# Side-chain changes in an antibody Fv against a bacterial RNA-binding protein

The target is a bacterial RNA-binding protein: MRVSEFGFVRTPLRRELVDLILRGEKTAGAALLVDYESEGEELPPVGERSVLLDYHDEPVGVIETTEVQVVRAADVDEQFARDEGEGFESVADWRVAHERFFGLSTETYREFTGDPNWRFDDDSMVVCERFKLVRTL

The starting Fv, numbered sequentially along each chain: VH: EVQLQQSGAELVRAGSSVKMSCKASGYDFTDYLMNWVKQRPGQGLEWIGYINPESGDTKYNEKFKGKTTLTVDKSSSTAYMQLRSLTSEDSAVYFCAREYYIIRTVSLDYWGQGTTLTVSS VL: DIQMTQTTSSLSASLGDRVTISCRASQDISKYVNWYQQKPDGTVSLLIYYASNLHSGVPSRFSGSGSGTDYSLTISNLEQEDIATYFCQQYYRDPFTFGGGTKLEIK

Computed backbone of the complex, before any changes:
Amino acid sequence: MRVSEFGFVRTPLRRELVDLILRGEKTAGAALLVDYESEGEELPPVGERSVLLDYHDEPVGVIETTEVQVVRAADVDEQFARDEGEGFESVADWRVAHERFFGLSTETYREFTGDPNWRFDDDSMVVCERFKLVRTL
Amino acid sequence: EVQLQQSGAELVRAGSSVKMSCKASGYDFTDYLMNWVKQRPGQGLEWIGYINPESGDTKYNEKFKGKTTLTVDKSSSTAYMQLRSLTSEDSAVYFCAREYYIIRTVSLDYWGQGTTLTVSS
Amino acid sequence: DIQMTQTTSSLSASLGDRVTISCRASQDISKYVNWYQQKPDGTVSLLIYYASNLHSGVPSRFSGSGSGTDYSLTISNLEQEDIATYFCQQYYRDPFTFGGGTKLEIK
Repeated sequence: MRVSEFGFVRTPLRRELVDLILRGEKTAGAALLVDYESEGEELPPVGERSVLLDYHDEPVGVIETTEVQVVRAADVDEQFARDEGEGFESVADWRVAHERFFGLSTETYREFTGDPNWRFDDDSMVVCERFKLVRTL
Repeated sequence: EVQLQQSGAELVRAGSSVKMSCKASGYDFTDYLMNWVKQRPGQGLEWIGYINPESGDTKYNEKFKGKTTLTVDKSSSTAYMQLRSLTSEDSAVYFCAREYYIIRTVSLDYWGQGTTLTVSS
Repeated sequence: DIQMTQTTSSLSASLGDRVTISCRASQDISKYVNWYQQKPDGTVSLLIYYASNLHSGVPSRFSGSGSGTDYSLTISNLEQEDIATYFCQQYYRDPFTFGGGTKLEIK
């Protein structure tokens, strides 16, 4: 069973995101396609279960993938932004937050892609995953 | 009990370099980005950039690219900022500040006491 | 860069007063604004994050409000320790930018 990680390891952001999932308020999340490609990993198929880790890297839940779409960052829709459960009032709010979040790893993505000018932009491919909490641990 | 202790005031000649420090205590140094802020009298506050103490990754305000270098020493929980090719425009108080990052919030929740830099001709 | 404007650079008030400090962004920043207090000794502290949330340990007489381009910090029941310069700061886009500050003095 693969691990599903939200936010950065051992950060207040992870604690907040995981709490939202455990309360059933967060049912969607976004990653970059380059994250999967750089590790040679397949996207999670519908029905796959994964382990949710907390702030301390301890298992706290199991989630099940219900939908996966790969879209341009510019094509993330308003319903997905709301389903993230993070209080985004619009897709524009989603975009500002994710420019910050993905932007913190810009040098890592430059290394993965071999593009010294890479940055998260409208053409970046986003893996939009929907999921449900199966059980708490 | 989060504390950021900055190095003492510096008086340096124009054209030289200076390196100042910010020692963190009371929290896990590598879990939070460290930001740097410049304050000139009458000029307000200017964001310089940040460093990720875990990875060493940095981001700079374009105004300070080429002027500044941010580094860390994980083993001493200390962040450093080097300023090069000093001019009188670099005379200011420089702060380090810890970033607190949660959903829809990025804030500088703890600040050092500031390091005063005076650049003489 | 997003410009943050505090048109009032200096403000005088009496102990016990209610004061409001304003901040305007050059574009909609969706409440992505913080407020900081700098004491006369130079010490800087976070007061308000995300426009209206009180940072831990900050007295409840401080409050923040606003949306879009217009934001404000309110201090009710002004106390001597509130003598400081107050800065707004946006984090909607890099680079982070600050307002010019509003210095609060007691009459």

All structures and outcomes described here are computed predictions that have not been checked by measurement.

## Heavy D31E/I102V

Heavy D31 in CDR-H1 lies against target R10, and heavy I102 in CDR-H3 rests on target P12. With D31E/I102V, the Fv is predicted to bind more tightly and becomes the working design.

Heavy E31 adds a salt bridge to target R10 and a hydrogen bond to target Y55, while heavy V102 keeps the proline contact. Elsewhere, heavy D57 meets target E107. Glutamate's longer reach plausibly helps, though neither change is tested alone.

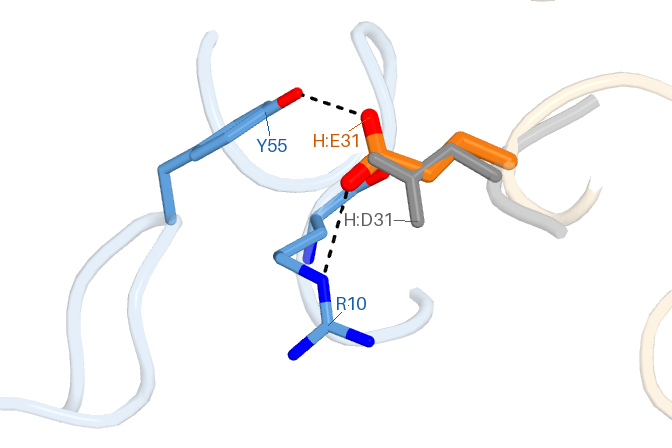
Heavy D31E beside target R10 and Y55, with the old side chain gray, the new one orange and target residues blue. Here and below, any dashes link polar atoms that lie close in one sampled model; the text goes by what most predictions agree on, which may be fewer bonds.

## Heavy D57E and light Y32V

This design lengthens heavy D57, which touches target E107, and shrinks light Y32, which covers target V96. It is predicted to bind far more weakly and is dropped.

No reliable bound arrangement emerges, so there are no contacts to interpret. Valine may be too short to replace the tyrosine ring.

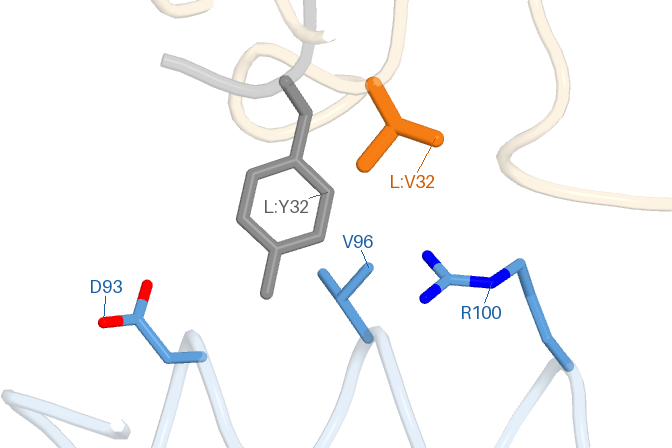
Light Y32V with target D93, V96 and R100.

## Heavy Y100L and light Y92R

Two tyrosines are replaced: heavy Y100, on target P12, and light Y92, on target V96. The pair is predicted to be very harmful, and both tyrosines stay.

Each new residue keeps its partner, but touching does not guarantee a good fit. Aromatic rings stack well on proline, and charged arginine is probably a poorer cover for a nonpolar valine.

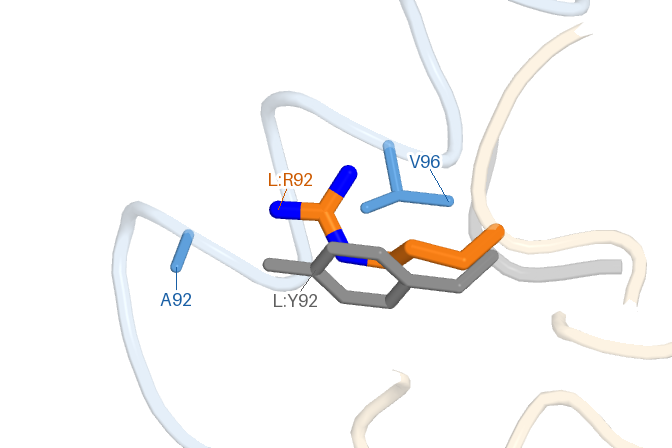
Light Y92R near target A92 and V96.

## Heavy Y50Q/R104H

Heavy Y50 in CDR-H2 leans on target L104. Heavy R104 lies against target G87 and F88 and hydrogen-bonds to the target backbone at E86 and G87. Y50Q/R104H is predicted to be harmless but offers no gain, so the working design stands.

Heavy H104 retains the target E86 bond and F88 contact. Heavy Q50 only grazes target L104, but heavy L33 now meets that leucine, perhaps compensating.

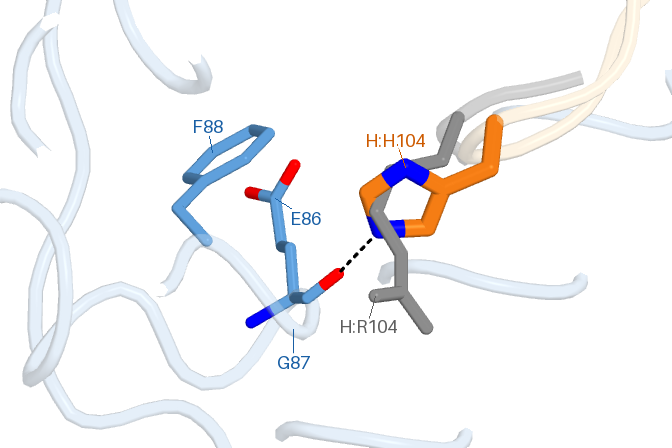
Heavy R104H alongside target E86, G87 and F88.

## Heavy Y50W/V102N

Here heavy Y50, on target L104, becomes tryptophan, and heavy V102, on target P12, becomes asparagine. The design is predicted to bind much more weakly and is set aside.

Heavy W50 keeps its contact, whereas heavy N102 leaves the proline for target E16, and neighboring heavy I103 loses its backbone hydrogen bond to that glutamate. A polar residue may unsettle the loop, although the bulkier ring could also contribute.

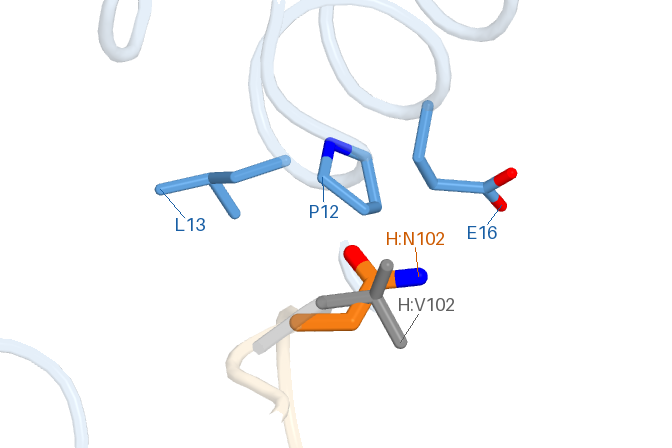
Heavy V102N with target P12, L13 and E16.

## Heavy L33F/Y101L

Heavy L33 only brushes target R100 and L104. Heavy Y101 nestles among target L13, R100 and L104 and hydrogen-bonds to the target backbone at L13 and F101. L33F/Y101L is predicted to be harmful and is not kept.

Both new residues reach target F8, and heavy F33 covers target L104. Heavy L101 holds on to target L13 but loses the tyrosine's other partners, suggesting that leucine cannot span this site.

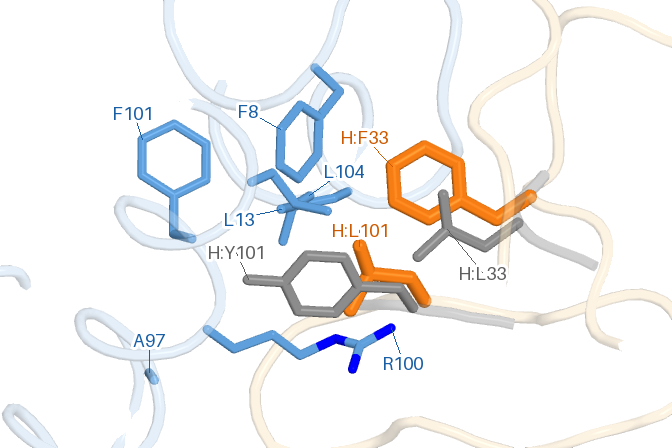
Heavy L33F/Y101L among target F8, L13, R100, F101 and L104.

## Heavy Y100V/Y101Q

These changes remove adjacent CDR-H3 rings: heavy Y100 from target P12, and heavy Y101 from between target L13, R100 and L104. The resulting Fv is predicted to bind far more weakly, leaving the working design as it is.

Its placement on the target is too uncertain to assign contacts. The loss of two broad aromatic surfaces is a plausible cause.

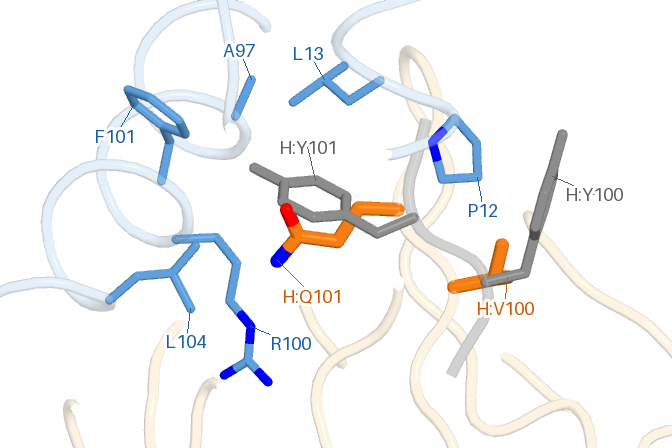
Heavy Y100V/Y101Q with target P12, L13, R100, F101 and L104.

## Heavy I103A and light S30T

Heavy I103 touches target E16, L17 and E86, while light S30 in CDR-L1 skims target D93. Changing them to alanine and threonine, respectively, is predicted to be harmful, so neither is carried forward.

Heavy A103 keeps its backbone hydrogen bond to target E16 but fits snugly only against target E86. Light T30 hydrogen-bonds to target D93, and light K31 forms a salt bridge with target E89. These polar gains apparently fail to repay the lost packing.

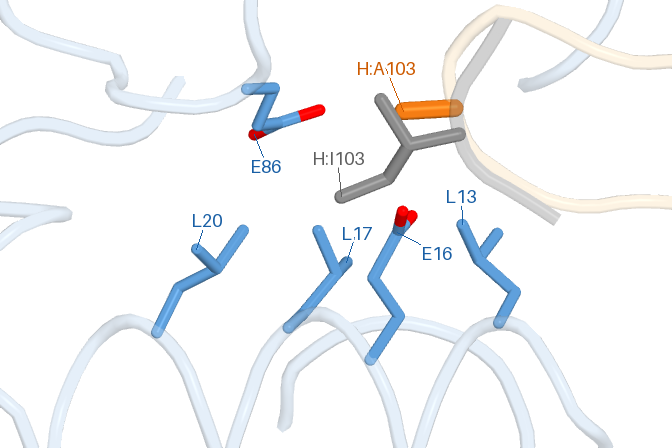
Heavy I103A amid target L13, E16, L17, L20 and E86.

## Light S30V/Y32N

Light S30, at the edge of target D93, becomes valine, and light Y32, over target V96, becomes asparagine. This Fv is predicted to bind much more weakly and is discarded.

Light V30 now presses against target D93, but light N32 scarcely reaches target V96. As with light Y32V, losing the ring is a likely cost, though placing a nonpolar group against aspartate may also hurt.

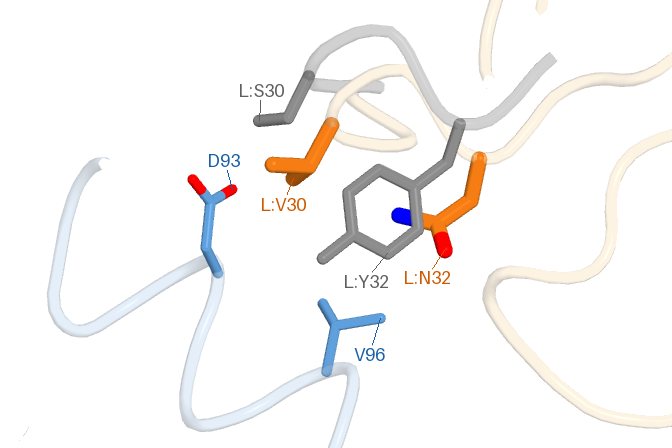
Light S30V/Y32N beside target D93 and V96.

## Heavy Y100A/I103Y

This design takes the ring from heavy Y100, on target P12, and adds one at heavy I103, beside target E16, L17 and E86. The combination is predicted to be very harmful and is left behind.

The complex cannot be modelled with confidence. Alanine probably leaves the proline poorly covered, and tyrosine may crowd the space that isoleucine fills.

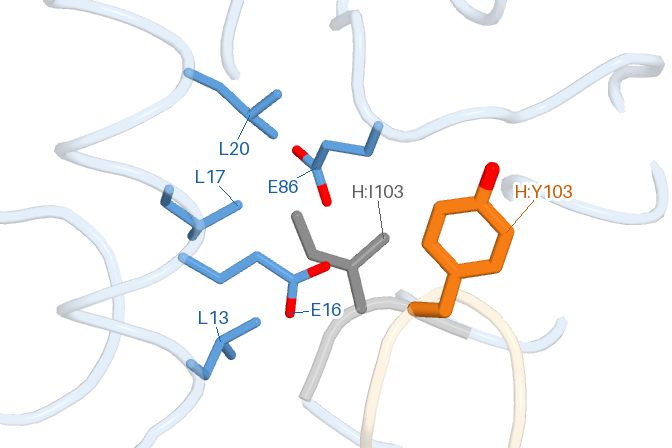
Heavy I103Y with target L13, E16, L17, L20 and E86.

## Heavy Y101G and light F96L

Heavy Y101, spanning target L13, R100 and L104, loses its side chain entirely. Light F96 in CDR-L3, in marginal contact with target R100, becomes leucine. Together they are predicted to make the Fv bind far more weakly, and neither is retained.

Heavy G101 merely grazes target P12 and L13. Light L96 and heavy Y50 close in on target R100, but probably cannot make up for the missing ring and a more flexible loop.

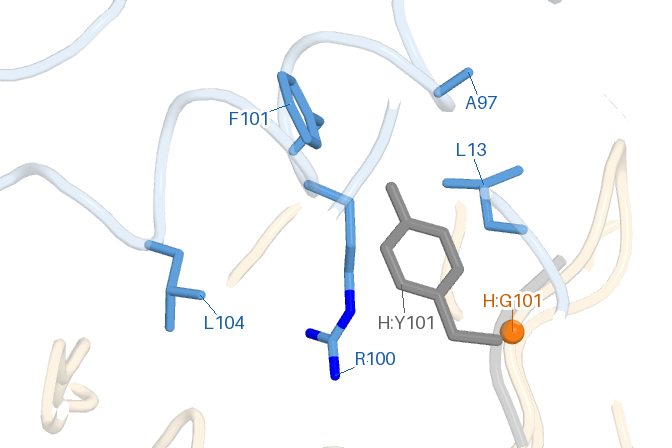
Heavy Y101G among target L13, A97, R100, F101 and L104.

## Heavy I103P and light S30G

Heavy I103 contacts target E16, L17 and E86, with a hydrogen bond from its backbone to the first, while light S30 hardly reaches target D93. With proline and glycine in their respective places, the Fv is predicted to bind more tightly and becomes the working design.

Heavy P103 sits against target L13, E16 and E86. Light G30 makes no lasting contact, but light Y32 gains a hydrogen bond to target D93. The backbone bond to target E16 disappears, as do both hydrogen bonds from heavy R104. Proline may stiffen CDR-H3 in a suitable shape, or glycine may let CDR-L1 settle; their shares cannot be separated.

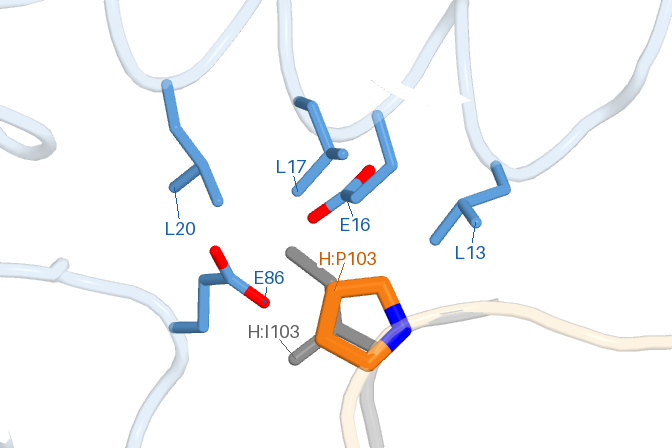
Heavy I103P amid target L13, E16, L17, L20 and E86.

## Heavy Y101F/R104K

Heavy Y101 still spans target L13, R100 and L104, and heavy R104 rests on target G87 and F88. Y101F/R104K is predicted to bind about as tightly, so the working design is unchanged.

Heavy F101 keeps the packing and also touches target F101, though a backbone bond to target L13 is lost. Heavy K104 keeps both partners and hydrogen-bonds to the backbone of target G87. The tyrosine's ring appears to matter more than its hydroxyl.

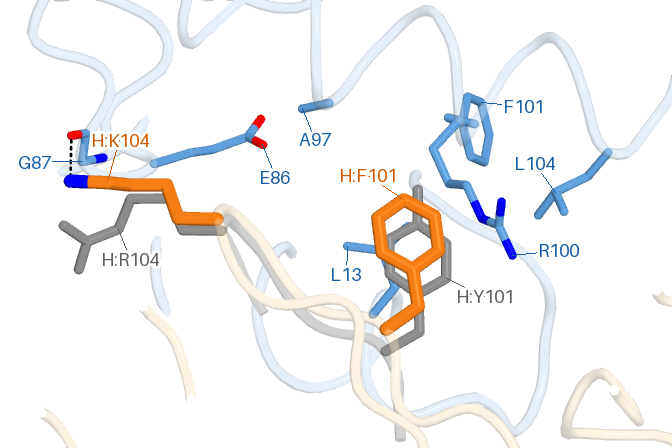
Heavy Y101F/R104K with target L13, E86, G87, R100, F101 and L104.

## Heavy D28K and light F96L

In the working design, heavy D28 in CDR-H1 forms a salt bridge with target R10, and light F96 lies against target R100. Replacing them with lysine and leucine is predicted to be very harmful, and both changes are dropped.

Heavy K28 has no stable contact, and light L96 only brushes target R100. Reversing the charge likely trades attraction for repulsion, though the lost ring may share the blame.

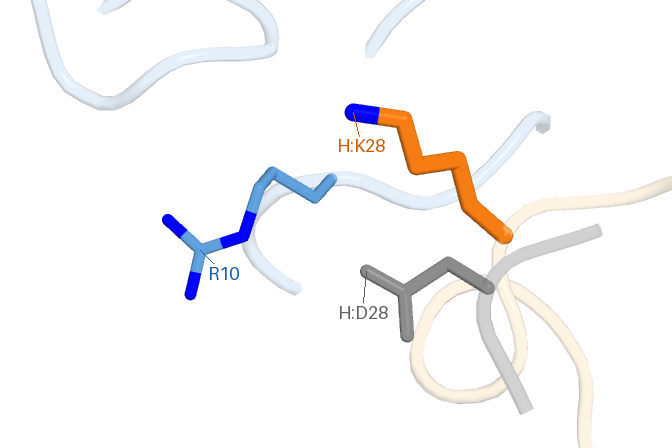
Heavy D28K beside target R10.

## The final design and what this target favors

The best design carries heavy D31E/I102V/I103P and light S30G. Its interface is modelled with confidence, and it is predicted to bind far more tightly than the starting Fv.

Its sequence: VH: EVQLQQSGAELVRAGSSVKMSCKASGYDFTEYLMNWVKQRPGQGLEWIGYINPESGDTKYNEKFKGKTTLTVDKSSSTAYMQLRSLTSEDSAVYFCAREYYVPRTVSLDYWGQGTTLTVSS VL: DIQMTQTTSSLSASLGDRVTISCRASQDIGKYVNWYQQKPDGTVSLLIYYASNLHSGVPSRFSGSGSGTDYSLTISNLEQEDIATYFCQQYYRDPFTFGGGTKLEIK

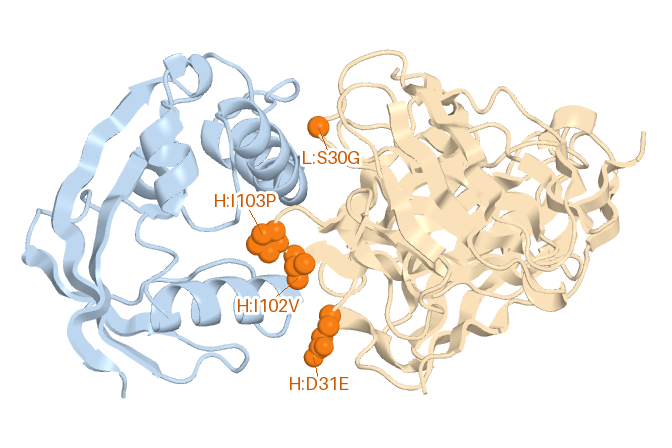
The whole final complex, with the target pale blue, the Fv pale orange and side chains that differ from the start as orange spheres.

Because the changes come in pairs, preferences at single positions are inferences. The predictions favor acidic partners for two target arginines: heavy D28 and E31 for target R10, and the unvaried heavy E99 and light D94 for target R100. They also favor aromatic rings over nonpolar patches: heavy Y100 on target P12, tyrosine or phenylalanine at heavy 101 between target L13 and L104, and light Y32 and Y92 around target V96.

Within CDR-H3, compact nonpolar residues fare best, with valine at heavy 102 and proline at heavy 103. Heavy 104 appears tolerant, accepting histidine or lysine, and light 30 seems to need no side chain. The predictions argue against removing the central rings, putting a positive charge beside target R10, making heavy 102 polar, or using alanine or tyrosine at heavy 103. They favor preserving the central packing over adding polar contacts at its expense.